The binder covered a broad, largely basic surface of a deoxynucleotide monophosphate kinase from an uncultured Caudovirales phage. That surface ran from a glycine-rich loop and the helix after it to a helix near the C-terminus, and took in several loops bearing arginine and histidine.

The target sequence, possibly a single domain of the protein, was: MILIALTGAATSGKGIVSKRLAQRHDFHACRFAEPIKQMLGQGLGLTHEQIDGREKALPMERFGGLTPRHLMQTLGTEWGRRMVHSDLWINLWKEKLPGMGDLVVVDDLRFPNEAMAVRQMGGIIWRVIRPGVPVSDHPSERLQAEISVDATLLNTSSIGALCGLVDAEVQKALNRA

The starting design, a 78-residue minibinder, was: MDFFDGFDEEQLDIAMLYAYEFKLDVDDDDFYDFEEDELKENYIAQIAEELGIDEDEAEEFLEYVEENRDDLDELLNQ

Structure prediction before any mutation:
């Protein structure tokens, strides 16, 4: 198994990197947050547009004007990480990981305990950086910046250039395996 | 397309990258603390600066790229 975890600030280009890995290199893309989204979809009946689409920030009348994003934040952090276990979502991800195949990318790495779990599984961590983009004061942005990584992809030019960096880093990972 | 006239190829490639990143980053859990409009405004400003256009024109560019999503999939398979 080759396990890659992606981290990086908002607007860094992580989504492009993840999609290149999936489409060109046959990686199975996954997220630590997937169970949160499944619980909202299956349990509360939220639609794909409300969970992953343009309605994520739209208030919902049947939930007192709360947004799908608010529900995801409180389910993930207030309930899951704080009330149940700081590693709740990580442990669920670990249970599903053997079924994901030999090439896996988890593209939402944000927290030090997630980074520790990836390294314990023998995975590698890539940071995607777009120089000159302001770093947000949001707590997840600060925690992400403190994580030690194995490679940095500098997103400074075209899509083709970024994809070339991905391809080169994939080749390095394959050679180590 | 008329949006592509008058810009060099490198400028357009970088601006297209910003537009595609927005579409992918909307679903990213890293943005739980952000409103979608805040993220959209950040990408509009980056496109406007890269192309040397105003933000209304940059928003039109962003919306045009959303309608041409198949081009990203093609680029990412090369």
């Amino acid at each position: 198994m080759i396990l890659i975890a992606l981290t990086g600030a908002a607007t860094s280009g992580k989504g492009i990197v993840s999609k290149r890995l999936a489409q060109r290199h046959d990686f199975h893309a996954c997220r630590f947050a997937e169970p949160i989204k499944q619980m909202l979809g299956q349990g509360l009946g939220l639609t794909h547009e409300q969970i992953d689409g343009r309605e994520k920030a739209l208030p919902m009348e049947r939930f007192g004007g709360l947004t799908p994003r608010h529900l995801m934040q409180t389910l993930g952090t207030e309930w899951g990480r704080r009330m149940v276990h700081s590693d709740l979502w990580i442990n669920l991800w670990k249970e599903k990981l053997p079924g994901m195949g030999d090439l896996v990318v988890v593209d939402d790495l944000r927290f030090p305990n997630e980074a520790m779990a990836v390294r314990q599984m023998g995975g590698i961590i890539w940071r995607v950086i777009r120089p000159g983009v302001p770093v947000s004061d949001h707590p997840s942005e600060r925690l992400q910046a403190e994580i030690s990584v194995d490679a940095t992809l500098l997103n400074t030019s075209s899509i083709g250039a970024l994809c070339g960096l991905v391809d080169a880093e994939v080749q390095k990972a394959l050679n180590r395996a | 397309m008329d949006f592509f006239d008058g810009f060099d190829e490198e400028q357009l490639d970088i601006a297209m990258l910003y537009a595609y990143e927005f579409k992918l980053d909307v679903d990213d859990d890293d943005f739980y603390d952000f409103e979608e409009d805040e993220l959209k405004e950040n990408y509009i400003a980056q496109i406007a600066e890269e192309l040397g256009i105003d933000e209304d024109e940059a928003e039109e560019f962003l919306e045009y790229v959303e309608e041409n999503r198949d081009d990203l999939d093609e680029l990412l398979n090369q």

Nothing was measured in a laboratory: all structures and outcomes were computed. Each mutant was built on the best design so far, the incumbent, and compared with it.

The first mutant, Y18R/E21R, altered the binder's first helix. Tyr18 had rested against the target's Arg130, while Glu21 had formed a salt bridge with that arginine, hydrogen-bonded to Asn155 and touched Gly13. The modelled interface was plausibly less stable, and the starting design stayed. The mutant could not be placed reliably on the target. Two new positive charges beside Arg130 probably caused repulsion, though their separate effects were unresolved.

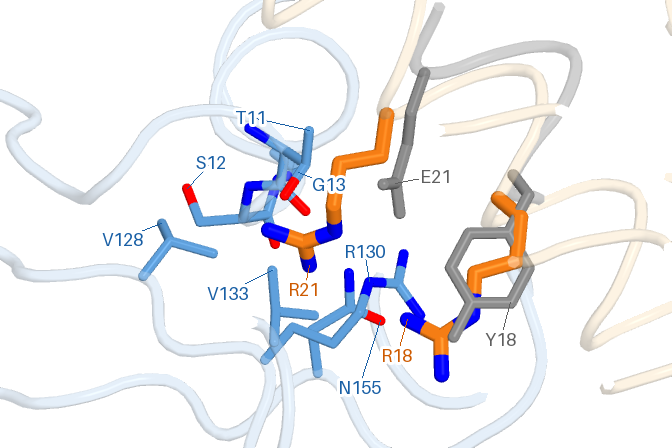
Y18R/E21R laid onto the earlier pose near the target's Gly13, Arg130 and Asn155, with old side chains gray, new ones orange and target residues blue. Throughout, dashed lines are the polar contacts of just the one model drawn; the text follows the consensus of the predictions, so the two can differ.

In L17N/Y18L/F34I, Leu17 had lain against the target's Ile16 and Ile159, and Tyr18 against Arg130. Phe34, in the binder's loop, had touched Ala10, Ser136 and His138, with a backbone hydrogen bond to Arg69. Predicted affinity was far higher, and this mutant became the incumbent. Asn17 hydrogen-bonded to the target's Arg130 and Asn155 and to the backbone of Ser157 and Ser158. Leu18 still met Arg130, and Ile34 met Ser136 and His138. The binder's Glu21 exchanged its bonds to Arg130 and Asn155 for hydrogen bonds to the backbone of Lys14 and Gly15. An amide both donates and accepts hydrogen bonds, which may have suited this polar patch, but no substitution could be credited alone.

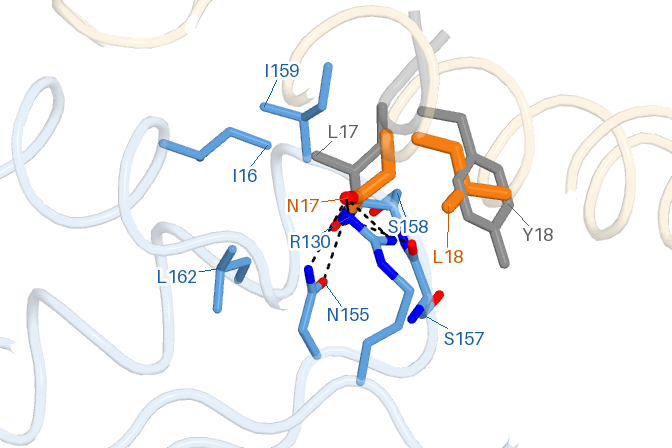
L17N and Y18L among the target's Ile16, Arg130, Asn155, Ser157, Ser158 and Ile159.

Y32F removed a hydroxyl from a loop residue whose backbone had hydrogen-bonded to the target's Gln73. Judged against the incumbent, the computed effect on binding was a large reduction, so the substitution was dropped. Phe32 touched the target's Ala10 instead, and the binder's Asp33 lost its hydrogen bond to the backbone of Ser140. The loop may have shifted, but the contacts did not explain why the hydroxyl mattered so much.

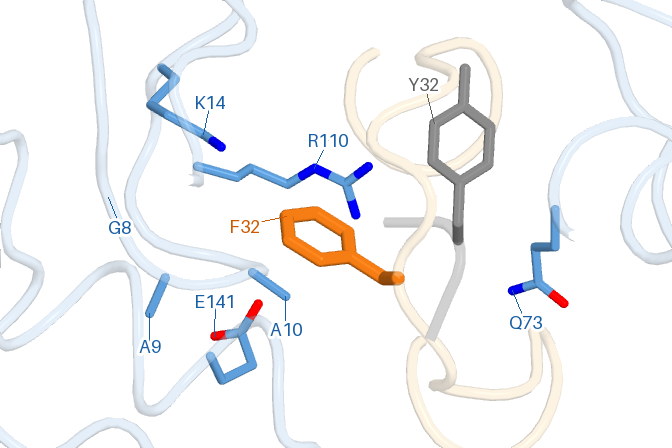
Y32F with the target's Ala10, Gln73 and Arg110.

L76V shortened a side chain in the binder's third helix, where Leu76 had leaned on the target's Lys19 and made a backbone hydrogen bond to Arg20. Carrying it, the binder was predicted to bind better and became the incumbent. Val76 kept both interactions and added packing against Arg20 and Cys163, while the binder's Gln46 gained a hydrogen bond to the target's Thr11. The compact, branched side chain probably fitted more snugly between the two target helices.

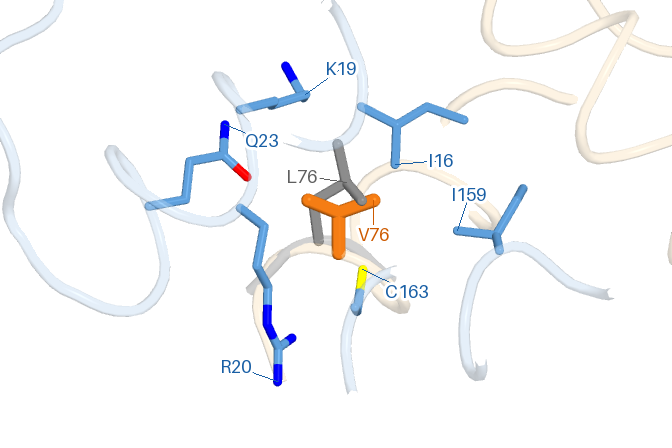
L76V beside the target's Lys19, Arg20 and Cys163.

L24Y/F31D replaced two hydrophobic residues. Leu24, in the first helix, had sat against the target's Gly15, Ile16 and Lys19. Phe31, in the loop, had contacted Ala33, Ile36 and Arg110, also bonding to that arginine through its backbone. Once both were introduced, the modelled interaction weakened sharply, and the incumbent stood. Asp31 formed salt bridges with the target's Arg81 and Arg110, but Tyr24 found no lasting partner, and the binder's Tyr20 lost contact with Ile16 and Lys19. Tyrosine may have been too bulky for the leucine's site, although the aspartate could also have contributed.

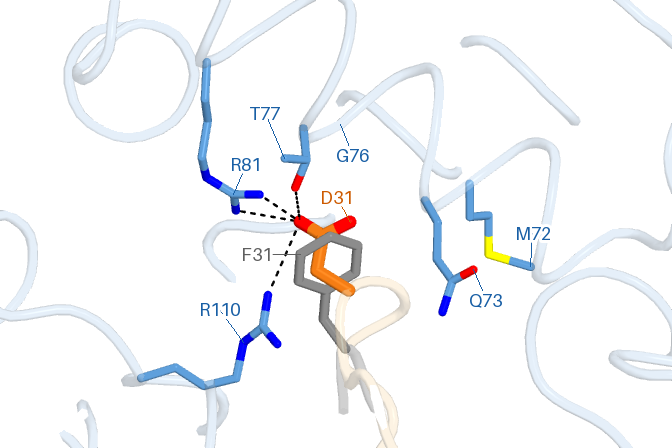
F31D near the target's Arg81 and Arg110, with the old binder laid onto the new pose.

E21R was then tried alone. By now Glu21 lay against the target's Gly13, Gly15 and Ile16 and hydrogen-bonded to the backbone of Lys14, Gly15 and Ile16. The predicted interface was plausibly far less stable, and the mutant was discarded. As in the first mutant, no dependable binding position emerged. Backbone NH groups at the start of a helix make a natural nest for a carboxylate, and a long, positive arginine presumably could not use it.

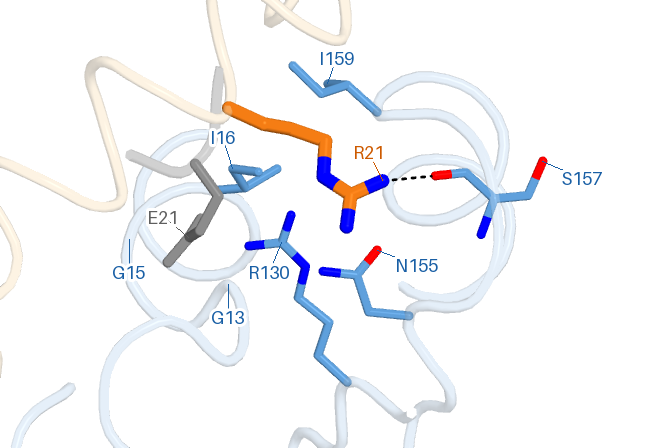
E21R beside the target's Gly13, Gly15, Ile16 and Arg130.

Y20H/D33L/D73S spanned three parts of the binder. Tyr20 had covered the target's Ile16, Lys19 and Ile159, Asp33 had touched His138 and hydrogen-bonded to the side chain and backbone of Ser140, and Asp73 had formed a salt bridge with Lys19. Computed affinity was much lower, leaving the incumbent in place. His20 reached only Ile159, and Ser73 merely grazed Lys19 and Gln23. Leu33 made a backbone bond to His138 and touched Ser140 without hydrogen-bonding to it. Lost packing and lost polar bonds were both plausible causes.

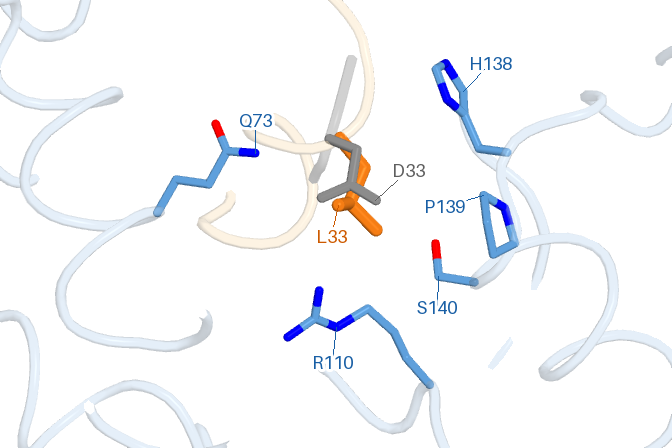
D33L with the target's His138, Pro139 and Ser140.

F31I exchanged the loop's aromatic contact with the target's Ala33, Ile36 and Arg110 for a smaller hydrophobic side chain. The predicted effect on binding was roughly neutral, and the incumbent kept Phe31. Ile31 only brushed Arg110, which suggested that the ring's contacts contributed little. This did not establish whether the earlier aspartate had been harmless.

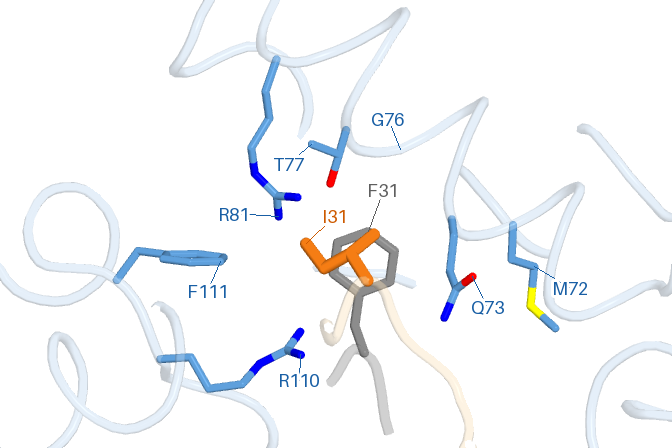
F31I near the target's Arg81, Arg110 and Phe111, with the old binder laid onto the new pose.

D30E/E66A changed two acids that had formed salt bridges, loop residue Asp30 with the target's Arg31 and third-helix residue Glu66 with Arg54. With this pair, the binder was expected to bind far worse than the incumbent, and neither substitution was kept. Glu30 lay near the target's like-charged Asp108, and Ala66 had no consistent contact. Two attractions had apparently given way to a repulsion, and the binder's Tyr20 also slipped off Ile16 and Lys19.

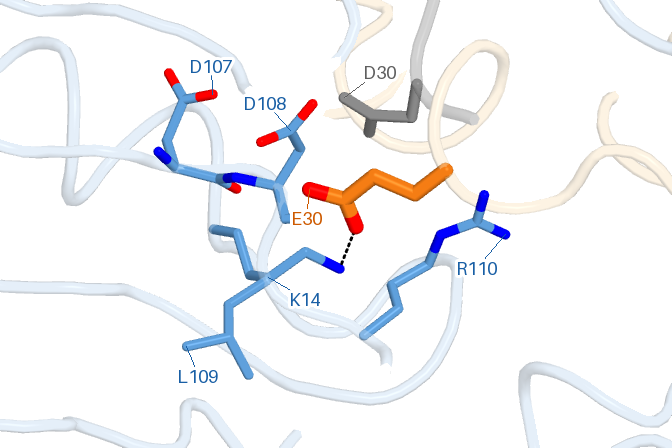
D30E near the target's Lys14, Asp108 and Arg110, with the old binder laid onto the new pose.

In L24W/I34A/R69Q, Leu24 had nestled against the target's Gly15, Ile16 and Lys19, and Ile34 against His138 and Glu141. The binder's own Arg69 had been close to the similarly charged Lys19. With these substitutions in place, the computed interaction weakened greatly, and the mutant was set aside. Its position on the target was uncertain. Any relief of repulsion may have been outweighed by lost packing at 34 or crowding at 24, the latter consistent with the earlier tyrosine mutant.

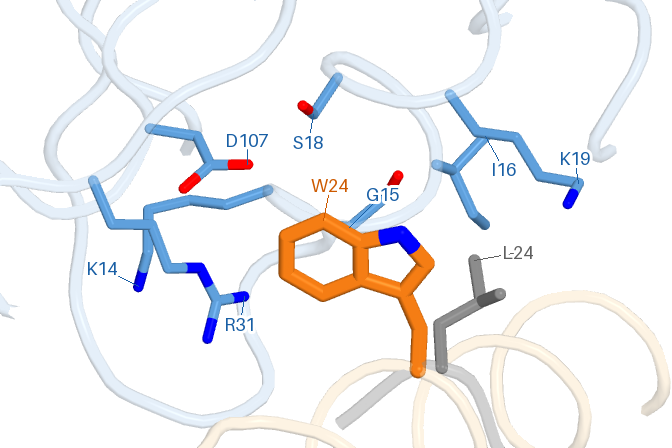
L24W laid onto the earlier pose beside the target's Gly15, Ile16 and Lys19.

D28E/D33K altered two loop aspartates. Asp28 had formed a salt bridge with the target's Arg31, and Asp33 had touched His138 and hydrogen-bonded to Ser140. The modelled interface was plausibly much less stable, so the incumbent remained. No trustworthy arrangement of the complex was found. Lysine, like leucine before it, could not accept Ser140's hydrogen bonds through its side chain, a possible cause, although neither had been tried alone.

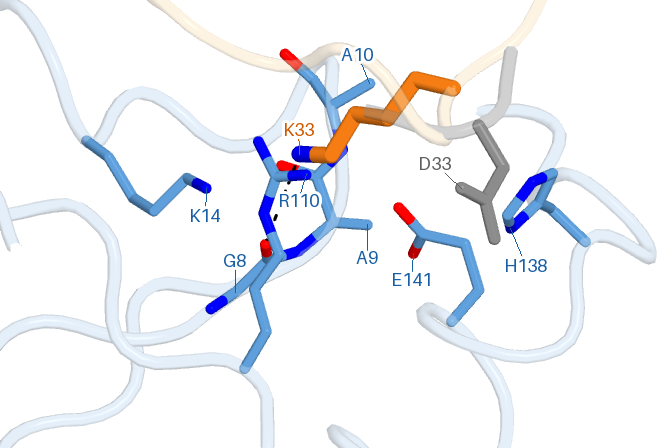
D33K with the target's Arg110, His138 and Glu141.

V76A trimmed the valine that had contacted the target's Lys19, Arg20 and Cys163. Affinity was predicted to be far lower, and valine was retained. The mutant could not be positioned with confidence. Taken with the leucine result, this suggested a narrow size preference, with alanine too small to fill the site and leucine a less comfortable fit.

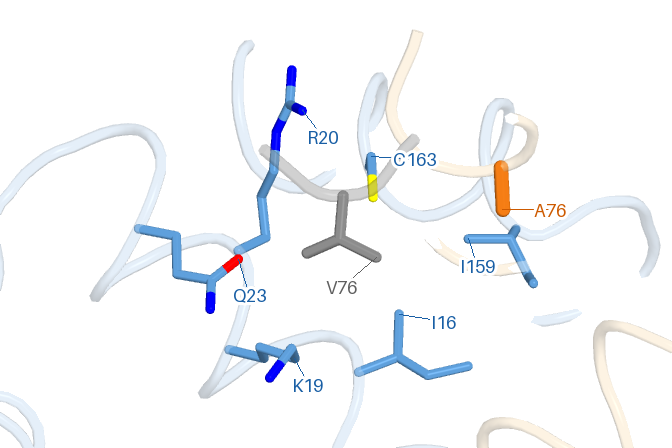
V76A laid onto the earlier pose near the target's Lys19, Arg20 and Cys163.

D73L put a hydrophobic side chain where Asp73 had rested against the target's Lys19 and paired with its charge. Relative to the incumbent, the computed effect was a large reduction in binding, and the substitution was rejected. The complex again lacked a reliable structure. Neither leucine nor the earlier serine could balance the lysine's charge, so the salt bridge probably mattered.

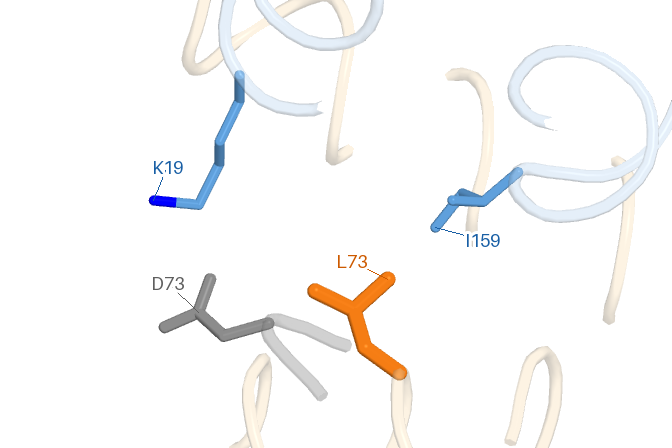
D73L laid onto the earlier pose beside the target's Lys19 and Ile159.

E66L replaced the glutamate that had formed a salt bridge with the target's Arg54. Carrying it, the binder was predicted to bind much worse, and Glu66 stayed. Leu66 hardly reached Arg54. Farther away, the binder's Asn17 lost its bonds to Arg130 and Ser158, while Glu21 returned to Arg130 and Asn155. Together with the alanine mutant, this suggested that the salt bridge helped hold the whole binder in register.

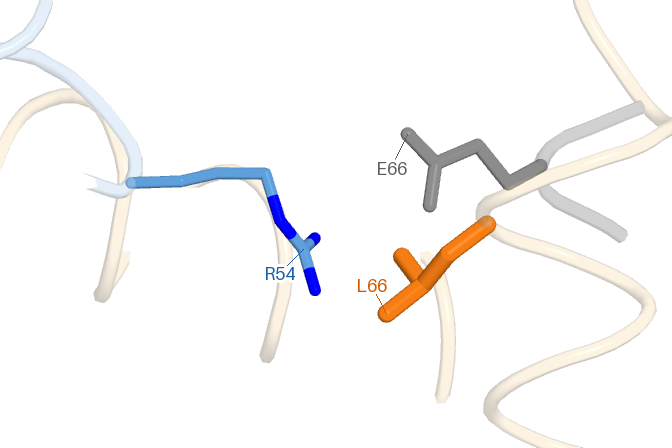
E66L and the target's Arg54.

D27L/E36P replaced two acids with only marginal contacts. Asp27, ending the first helix, had grazed the target's Asp52, and Glu36, beginning the second, had grazed Ala57 and Arg69. Once the pair was introduced, the modelled interaction strengthened, and the mutant became the incumbent. Leu27 made no persistent contact, whereas Pro36 settled against the target's Ala57 and Arg69, and the binder's Asn77 gained contact with Gln23. Proline suits the start of a helix and may have stiffened this junction, while removing an acid near Asp52 may have eased repulsion. The two effects were not separated.

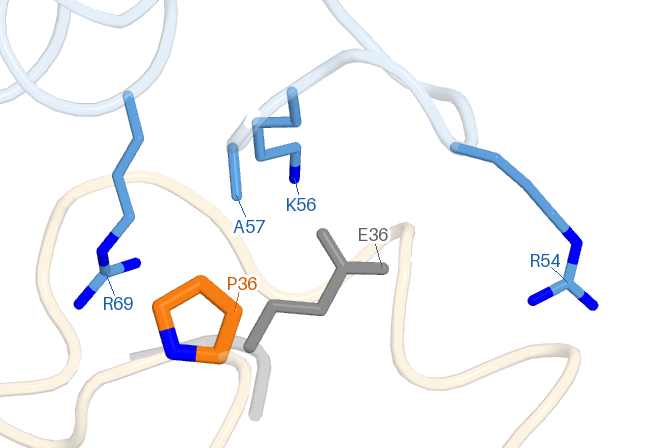
E36P with the target's Arg54, Lys56, Ala57 and Arg69.

That mutant was the best overall. It carried L17N/Y18L/D27L/F34I/E36P/L76V, had a confidently modelled interface and was predicted to bind far better than the starting design.

Its sequence was: MDFFDGFDEEQLDIAMNLAYEFKLDVLDDDFYDIEPDELKENYIAQIAEELGIDEDEAEEFLEYVEENRDDLDELVNQ

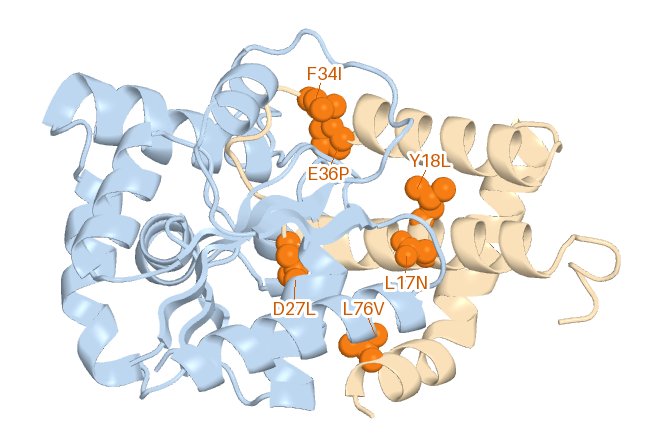
The final complex, with the target pale blue, the binder pale orange and the side chains that differ from the start as orange spheres.

For this target, the predictions favored acids at specific binder positions: Glu21 at the backbone of the target's Lys14 to Ile16, Glu66 opposite Arg54 and Asp73 opposite Lys19. They also favored valine at 76, between the target's Arg20 and Cys163, and tyrosine at 32. Evidence from combined substitutions supported Asn17 in the polar patch around the target's Asn155, Tyr20 and Leu24 against Ile16 and Lys19, Asp33 at Ser140, and Pro36 against Ala57 and Arg69. Leu18, Leu27 and Ile34 came with improved designs, but their own contributions were unknown, and position 31 tolerated either phenylalanine or isoleucine. The predictions argued against a positive charge at 21, uncharged replacements at 66 or 73, phenylalanine at 32, alanine at 76 and, less certainly, large aromatic rings at 24 or the loss of aspartate at 30 or 33.